Client: A tryptophan on a helix marks the site on my target, a VapB-type antitoxin from Vulcanisaeta. How does my nanobody meet it?

Target: MSIDIPEEIRRIVEEITINKLSDIKGKTETLSFVDSVIEELRKRGINLNDDLEAMVRPYIVDILWTLRKRGTVSMDDDLLHFSVTKQGS

Starting nanobody: QVQLQESGGGLVQAGGSLRLSCAASGSLSGMIFMGWYRQAPGKEREFVAAITSFGGTYYRDSVKGRFTISRDNAKNTVYLQMNSLKPEDTAVYYCAALLYEGGGYYDYWGQGTQVTVSS

Folding the sequences together gives this model.
């Protein structure tokens, strides 16, 4: 992809994604989670044009796959569902 | 509409290598991820590897360290480098892509390419 996400928007997307993951209590549909992050961006007054939204949606998935490497998220064989794995502190 | 065309399948001895290619025609605007699934005779189709529009990758555990997925953005092509092949890797390999456009999600699939690993 040659279209970059502005750094300011990238940070906000990461913040929203991490915050929403802290509230997850079980198996979650990946694409519904992506939709919820997009909706939160809109609630904050961030309007994504079509080109930018086309980059932000896969960026959210990329964040989830990165967290899978850390063991924070596990994903189903079809990549359409995930759950959050937390250690008690 | 997106059309996906696989190539690179064939017969190889165990321990050998193959490189699969998946060329996309049409627009990949809105692509979430693109990757590979496989289906062996008498078994359900299973995920192998995928890559996002940002280059993040995800692999089935049984192929980690042996298979590498990559993408050439200029050619709209995804590659699967398969090393240290085992007879258990024998299957029809399908390319697939998930896109978001027009307010919805759409998946596209290729016709499949046969990979046969002999002992």

Consultant: Every structure and outcome here is computed by a prediction model, not measured. Numbering runs sequentially along each chain, without an antibody scheme. Binder F33, A50, T52 and Y58 surround that tryptophan, W65. Binder I32 and F54 rest against target P58, while binder T52 and G56 hydrogen-bond to target D62. From CDR3, L98 and Y105 touch target L31, and Y100 and Y105 hydrogen-bond to target R57.

Client: The first round is M31L. Does it outperform the starting design?

Consultant: No, they are predicted to perform alike. This CDR1 methionine only grazes target P58, and leucine merely brushes target A54 and P58. The starting design remains the running best.

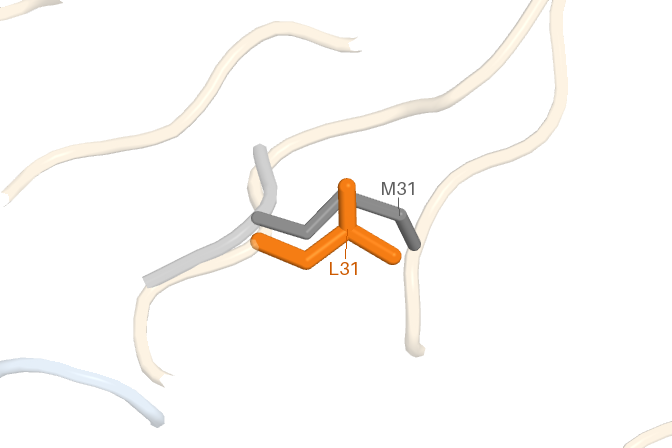
M31L, with the old side chain gray and the new one orange; target residues, otherwise blue, are too distant to be drawn. Here and below, any dashes link polar atoms that lie close in one sampled model; the text follows the consensus of the predictions, so the two can differ.

Client: Does Y100E sacrifice binding strength?

Consultant: Yes, a great deal of predicted strength is lost, so Y100 stays. The tyrosine lies against target R57 and hydrogen-bonds to it. Glutamate might seem a natural partner for arginine, but it cannot be placed reliably in the model. Losing the ring may be the problem, though there are no dependable new contacts to show it.

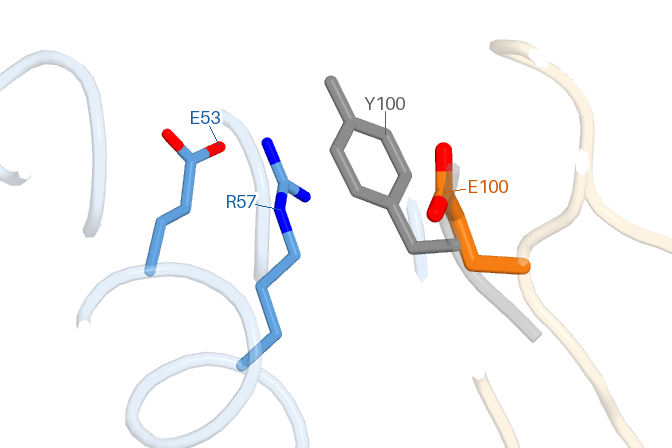
Y100E beside target E53 and R57.

Client: Will the target be bound less tightly after I32L+Y58K?

Consultant: No, more tightly in the prediction, and this becomes the running best. In CDR2, K58 keeps the tyrosine's contacts with target W65, R68, M75 and L79 and adds a salt bridge to target D77. Lysine can do both because its charge sits at the end of a long hydrocarbon chain. In CDR1, L32 holds target P58 and V61 but leaves R57.

Elsewhere, binder F33 gains target L80 and binder Y100 gains target E53, while some contacts go, including binder D61's salt bridge to target R68. Neither edit can take the credit alone.

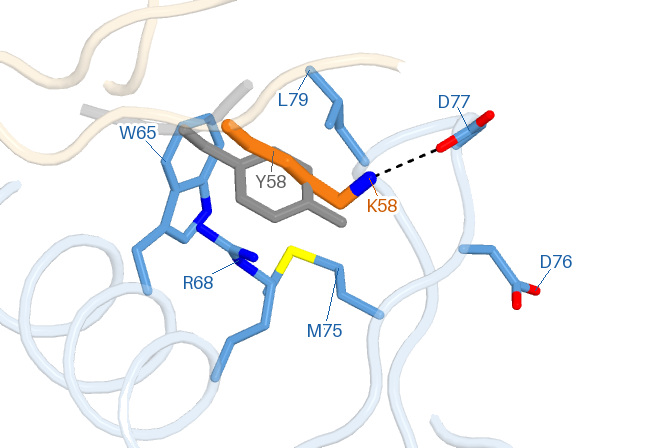
Y58K among target W65, R68, M75, D76, D77 and L79.

Client: Does L32F+K58Y bind more tightly or more loosely than the running best?

Consultant: Far more loosely, as modelled, so neither edit is kept. Binder F32 adds contact with target L31 and R57. Binder Y58 hydrogen-bonds to the backbone of target M75 and D76 but gives up the salt bridge. Target W65 also loses contact with binder positions 33, 50 and 58, suggesting that the bulkier pair shifts the nanobody off the tryptophan.

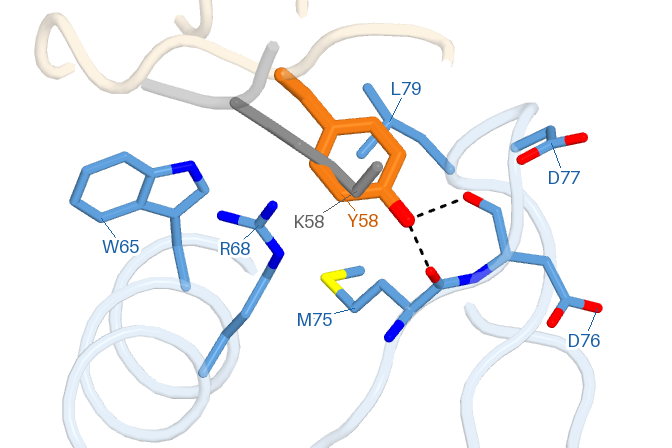
K58Y with target W65, R68, M75, D76, D77 and L79.

Client: What happens when the running best, now with L32 and K58, carries M31L?

Consultant: Predicted binding deteriorates, and M31 stays. Either side chain only skims target P58. Binder F33 loses target L80 while binder Y100 gains a hydrogen bond to target R57, which doesn't clearly explain the drop. An edit that is neutral in one background can cost something in another.

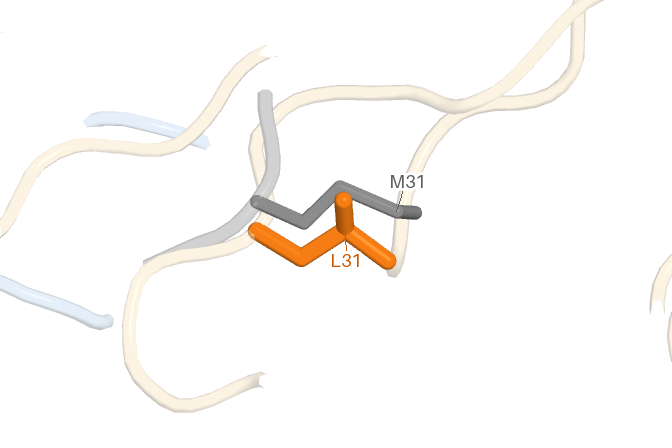
M31L, with no target residue near enough to be drawn.

Client: Does the S29F variant outperform the running best?

Consultant: No, their computed binding is similar. Serine in CDR1 hardly reaches target A54, whereas phenylalanine lies against target D51, A54 and M55. Covering more of this patch brings no evident benefit, and the edit is left behind.

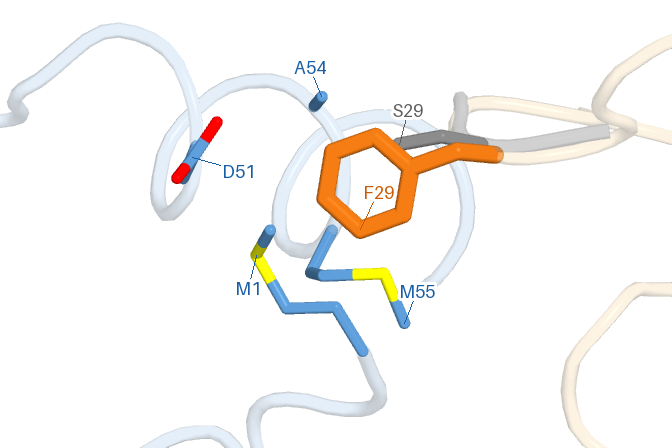
S29F near target M1, D51, A54 and M55.

Client: Does K58Y+Y100F sacrifice binding strength?

Consultant: Yes, the predicted loss is large, and the pair is dropped. Binder Y58 hydrogen-bonds to target R68 and the backbone of target M75, but the salt bridge to target D77 disappears, as does binder F47's contact with that aspartate. Binder F100 still rests on target E53 and R57, without the hydroxyl that bonds to E53. This round alone cannot divide the blame.

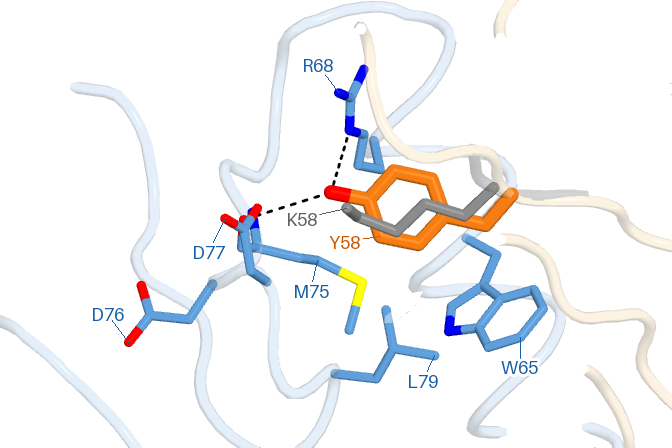
K58Y alongside target W65, R68, M75, D76, D77 and L79.

Client: Will the target be bound less tightly after G30A+L98V?

Consultant: Yes, the model expects much weaker binding, so the running best stands. Binder G30 lightly touches target A54 and P58, while alanine makes no consistent contact. In CDR3, the shorter valine scarcely reaches target L31. Hydrogen bonds rearrange elsewhere, and binder K58 loses its salt bridge. Lost hydrophobic reach or a less flexible CDR1 could each be responsible.

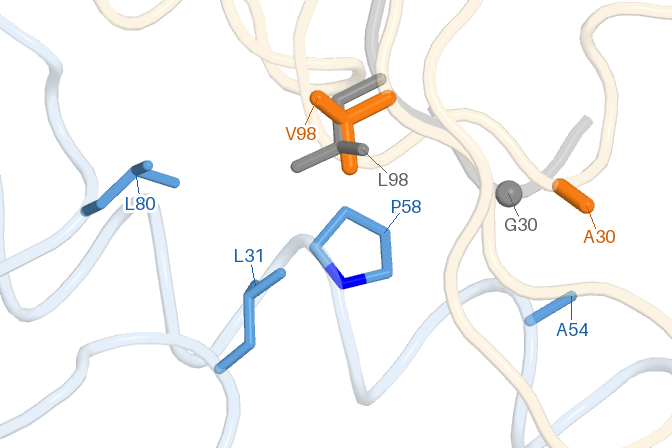
G30A+L98V with target L31, A54, P58 and L80.

Client: With L98M, is binding tighter or looser than in the running best?

Consultant: Neither; it is predicted to bind about as well, and L98 stays. Methionine preserves the contact with target L31 and extends to target L80. A flexible hydrophobic side chain with enough reach seems an adequate substitute.

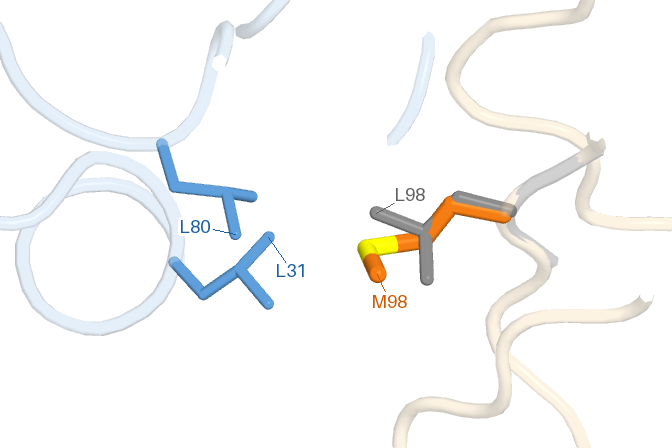
L98M beside target L31 and L80.

Client: What happens to binding with F54Y+Y100K?

Consultant: It deteriorates sharply in the prediction, and neither edit carries forward. In CDR2, Y54 keeps target P58, Y59 and D62, trades target I3 for I5, and hydrogen-bonds to the backbone of target M55. Binder K100 loses the tyrosine's contacts with target E53 and puts a positive charge beside target R57. Repulsion is a plausible cause, although the edits aren't separated.

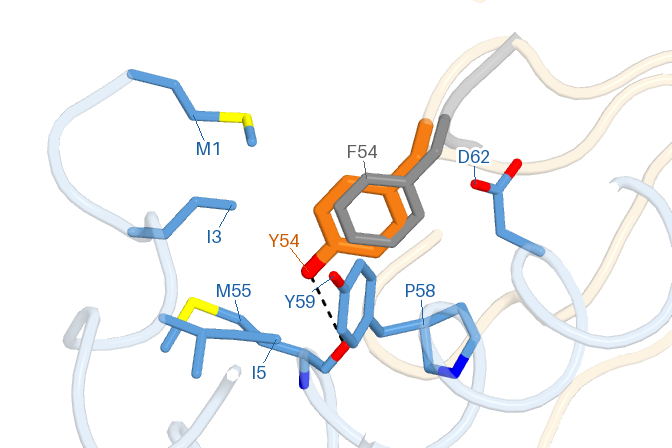
F54Y among target I3, I5, M55, P58, Y59 and D62.

Client: Does G30L+F33I outperform the running best?

Consultant: No, it is predicted to underperform badly and is set aside. Binder L30 gains target M55, but I33 retains only target W65, where phenylalanine also spans L79 and L80. Binder L32 loses target V61, and binder K58 loses its salt bridge. A compact, branched side chain may be unable to connect the target's helix and loop, though G30L may also contribute.

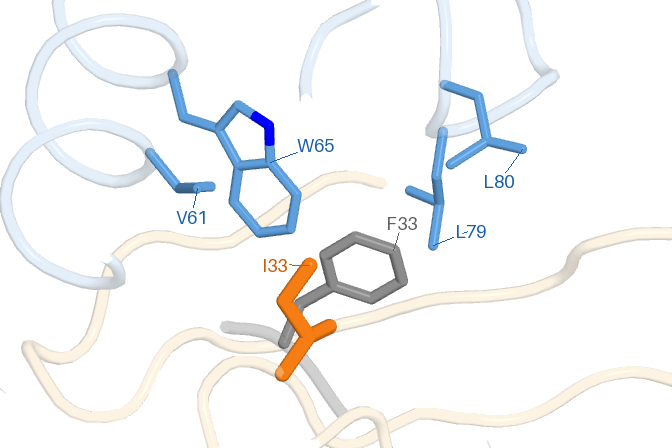
F33I with target V61, W65, L79 and L80.

Client: Does F33M alone sacrifice binding strength?

Consultant: Yes, computed strength falls steeply, so F33 stays. Methionine still touches target W65 and L79 but misses L80. That is a small change in contacts for such a large loss, so I infer that the flat aromatic ring fits beside the tryptophan in a way that hydrophobicity alone cannot reproduce.

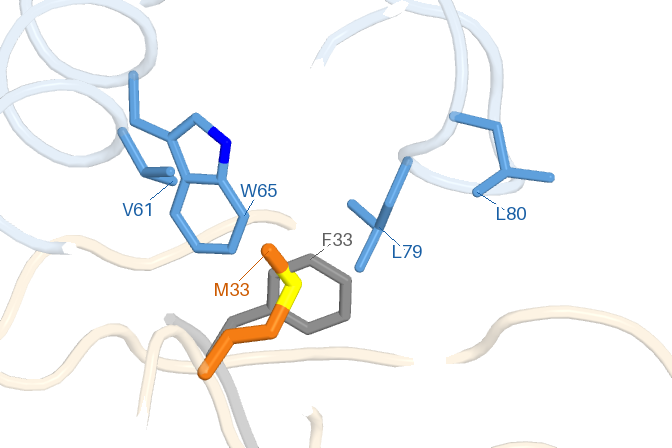
F33M with target V61, W65, L79 and L80.

Client: Will the target be bound less tightly after G56S?

Consultant: No, far more tightly by prediction, making this the running best. Glycine in CDR2 offers only a backbone hydrogen bond to target D62. Serine keeps it, adds side-chain hydrogen bonds to target D62 and T66, and nestles against target W65. Its small hydroxyl group apparently reaches polar partners without disturbing the existing fit.

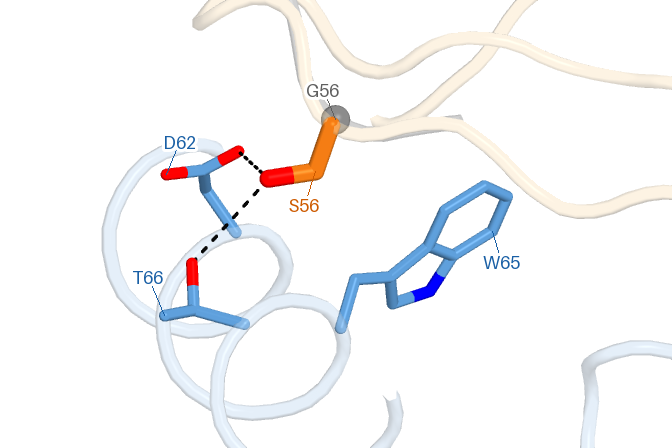
G56S beside target D62, W65 and T66.

Client: On that background, does Y100F bind more tightly or more loosely?

Consultant: Neither; modelled binding is about the same, and Y100 is retained. Phenylalanine loses the hydrogen bond to target E53 but stays against both E53 and R57. The ring therefore seems to matter more than the hydroxyl, which fits the poor results with glutamate and lysine. It also points toward K58Y as the costly part of K58Y+Y100F, though the background differs.

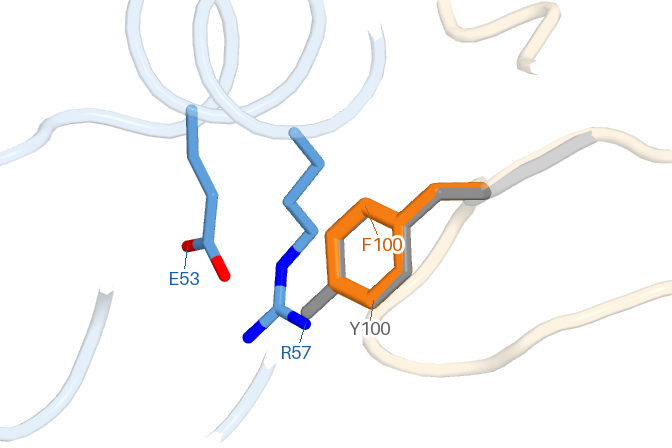
Y100F next to target E53 and R57.

Client: What happens when the binder carries M31G?

Consultant: Binding is expected to weaken, so methionine stays. Both residues make only glancing contact with target P58, which leaves the result unexplained. Glycine might loosen CDR1, but that wouldn't account for the earlier loss with leucine.

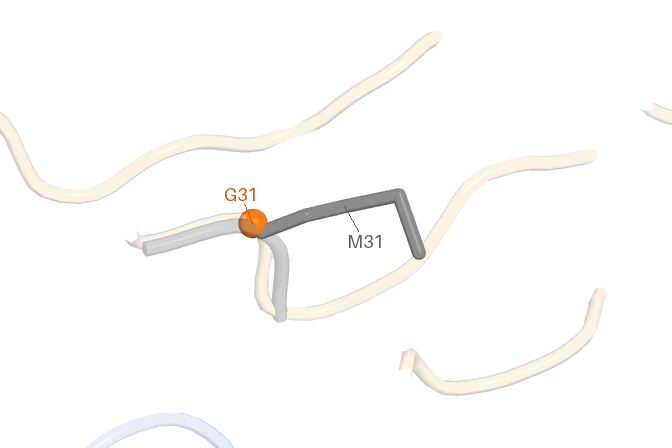
M31G, with no target residue close enough to appear.

Client: Does K58L outperform the running best?

Consultant: No, it underperforms in the prediction, and K58 stays. Leucine touches target W65 and R68 but loses M75, L79 and the salt bridge to D77. It probably lacks both the reach and the charge that suit this spot.

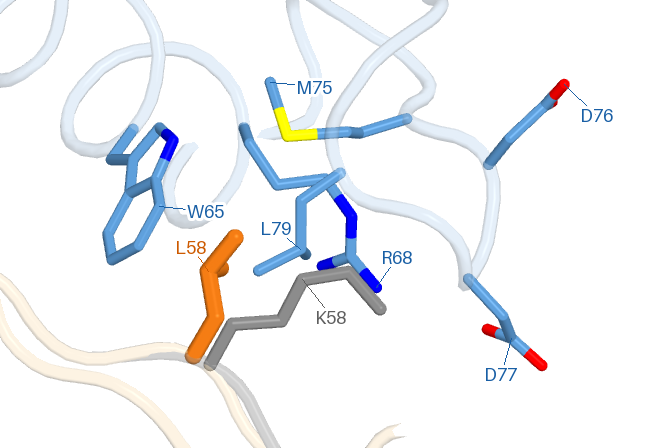
K58L among target W65, R68, M75, D76, D77 and L79.

Client: Which design is best overall?

Consultant: The one carrying I32L+Y58K+G56S. It is predicted to bind far better than the start, with a confidently modelled interface. In it, binder R60 also forms a salt bridge with target D77, and the backbone of binder T57 hydrogen-bonds to target R68.

Final nanobody: QVQLQESGGGLVQAGGSLRLSCAASGSLSGMLFMGWYRQAPGKEREFVAAITSFGSTKYRDSVKGRFTISRDNAKNTVYLQMNSLKPEDTAVYYCAALLYEGGGYYDYWGQGTQVTVSS

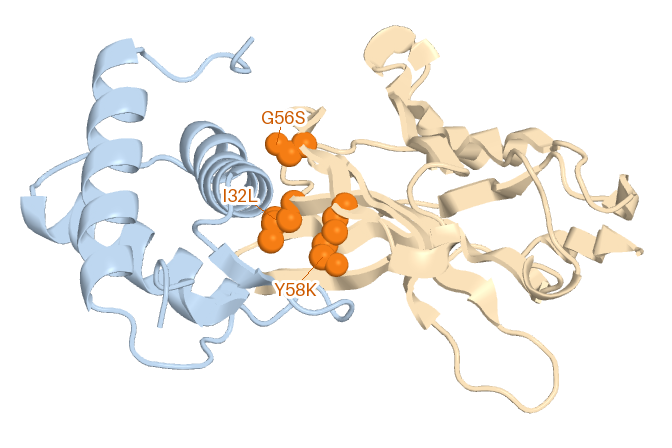
The final complex, with the target pale blue, the binder pale orange and the side chains from I32L+Y58K+G56S as orange spheres.

Client: So what does this target want from a binder?

Consultant: The predictions favor close packing around target W65, supported by polar contacts nearby. The clearest preferences are an aromatic ring at binder position 33 and a small hydroxyl side chain at 56, reaching target D62 and T66. At binder 58, they favor lysine, which lies along the hydrophobic patch and pairs with target D77. Leucine at binder 32 fits against target P58 and V61, though its own contribution isn't isolated, and binder F54 covers target P58 and Y59.

In CDR3, they favor tyrosine or phenylalanine at 100, against target E53 and R57, and leucine or methionine at 98, beside target L31. They argue against a charge at binder 100, losing the ring at 33, leucine or probably tyrosine at 58, and replacing M31 just because it looks idle. Extra contact near target A54 and M55 brings no predicted gain by itself.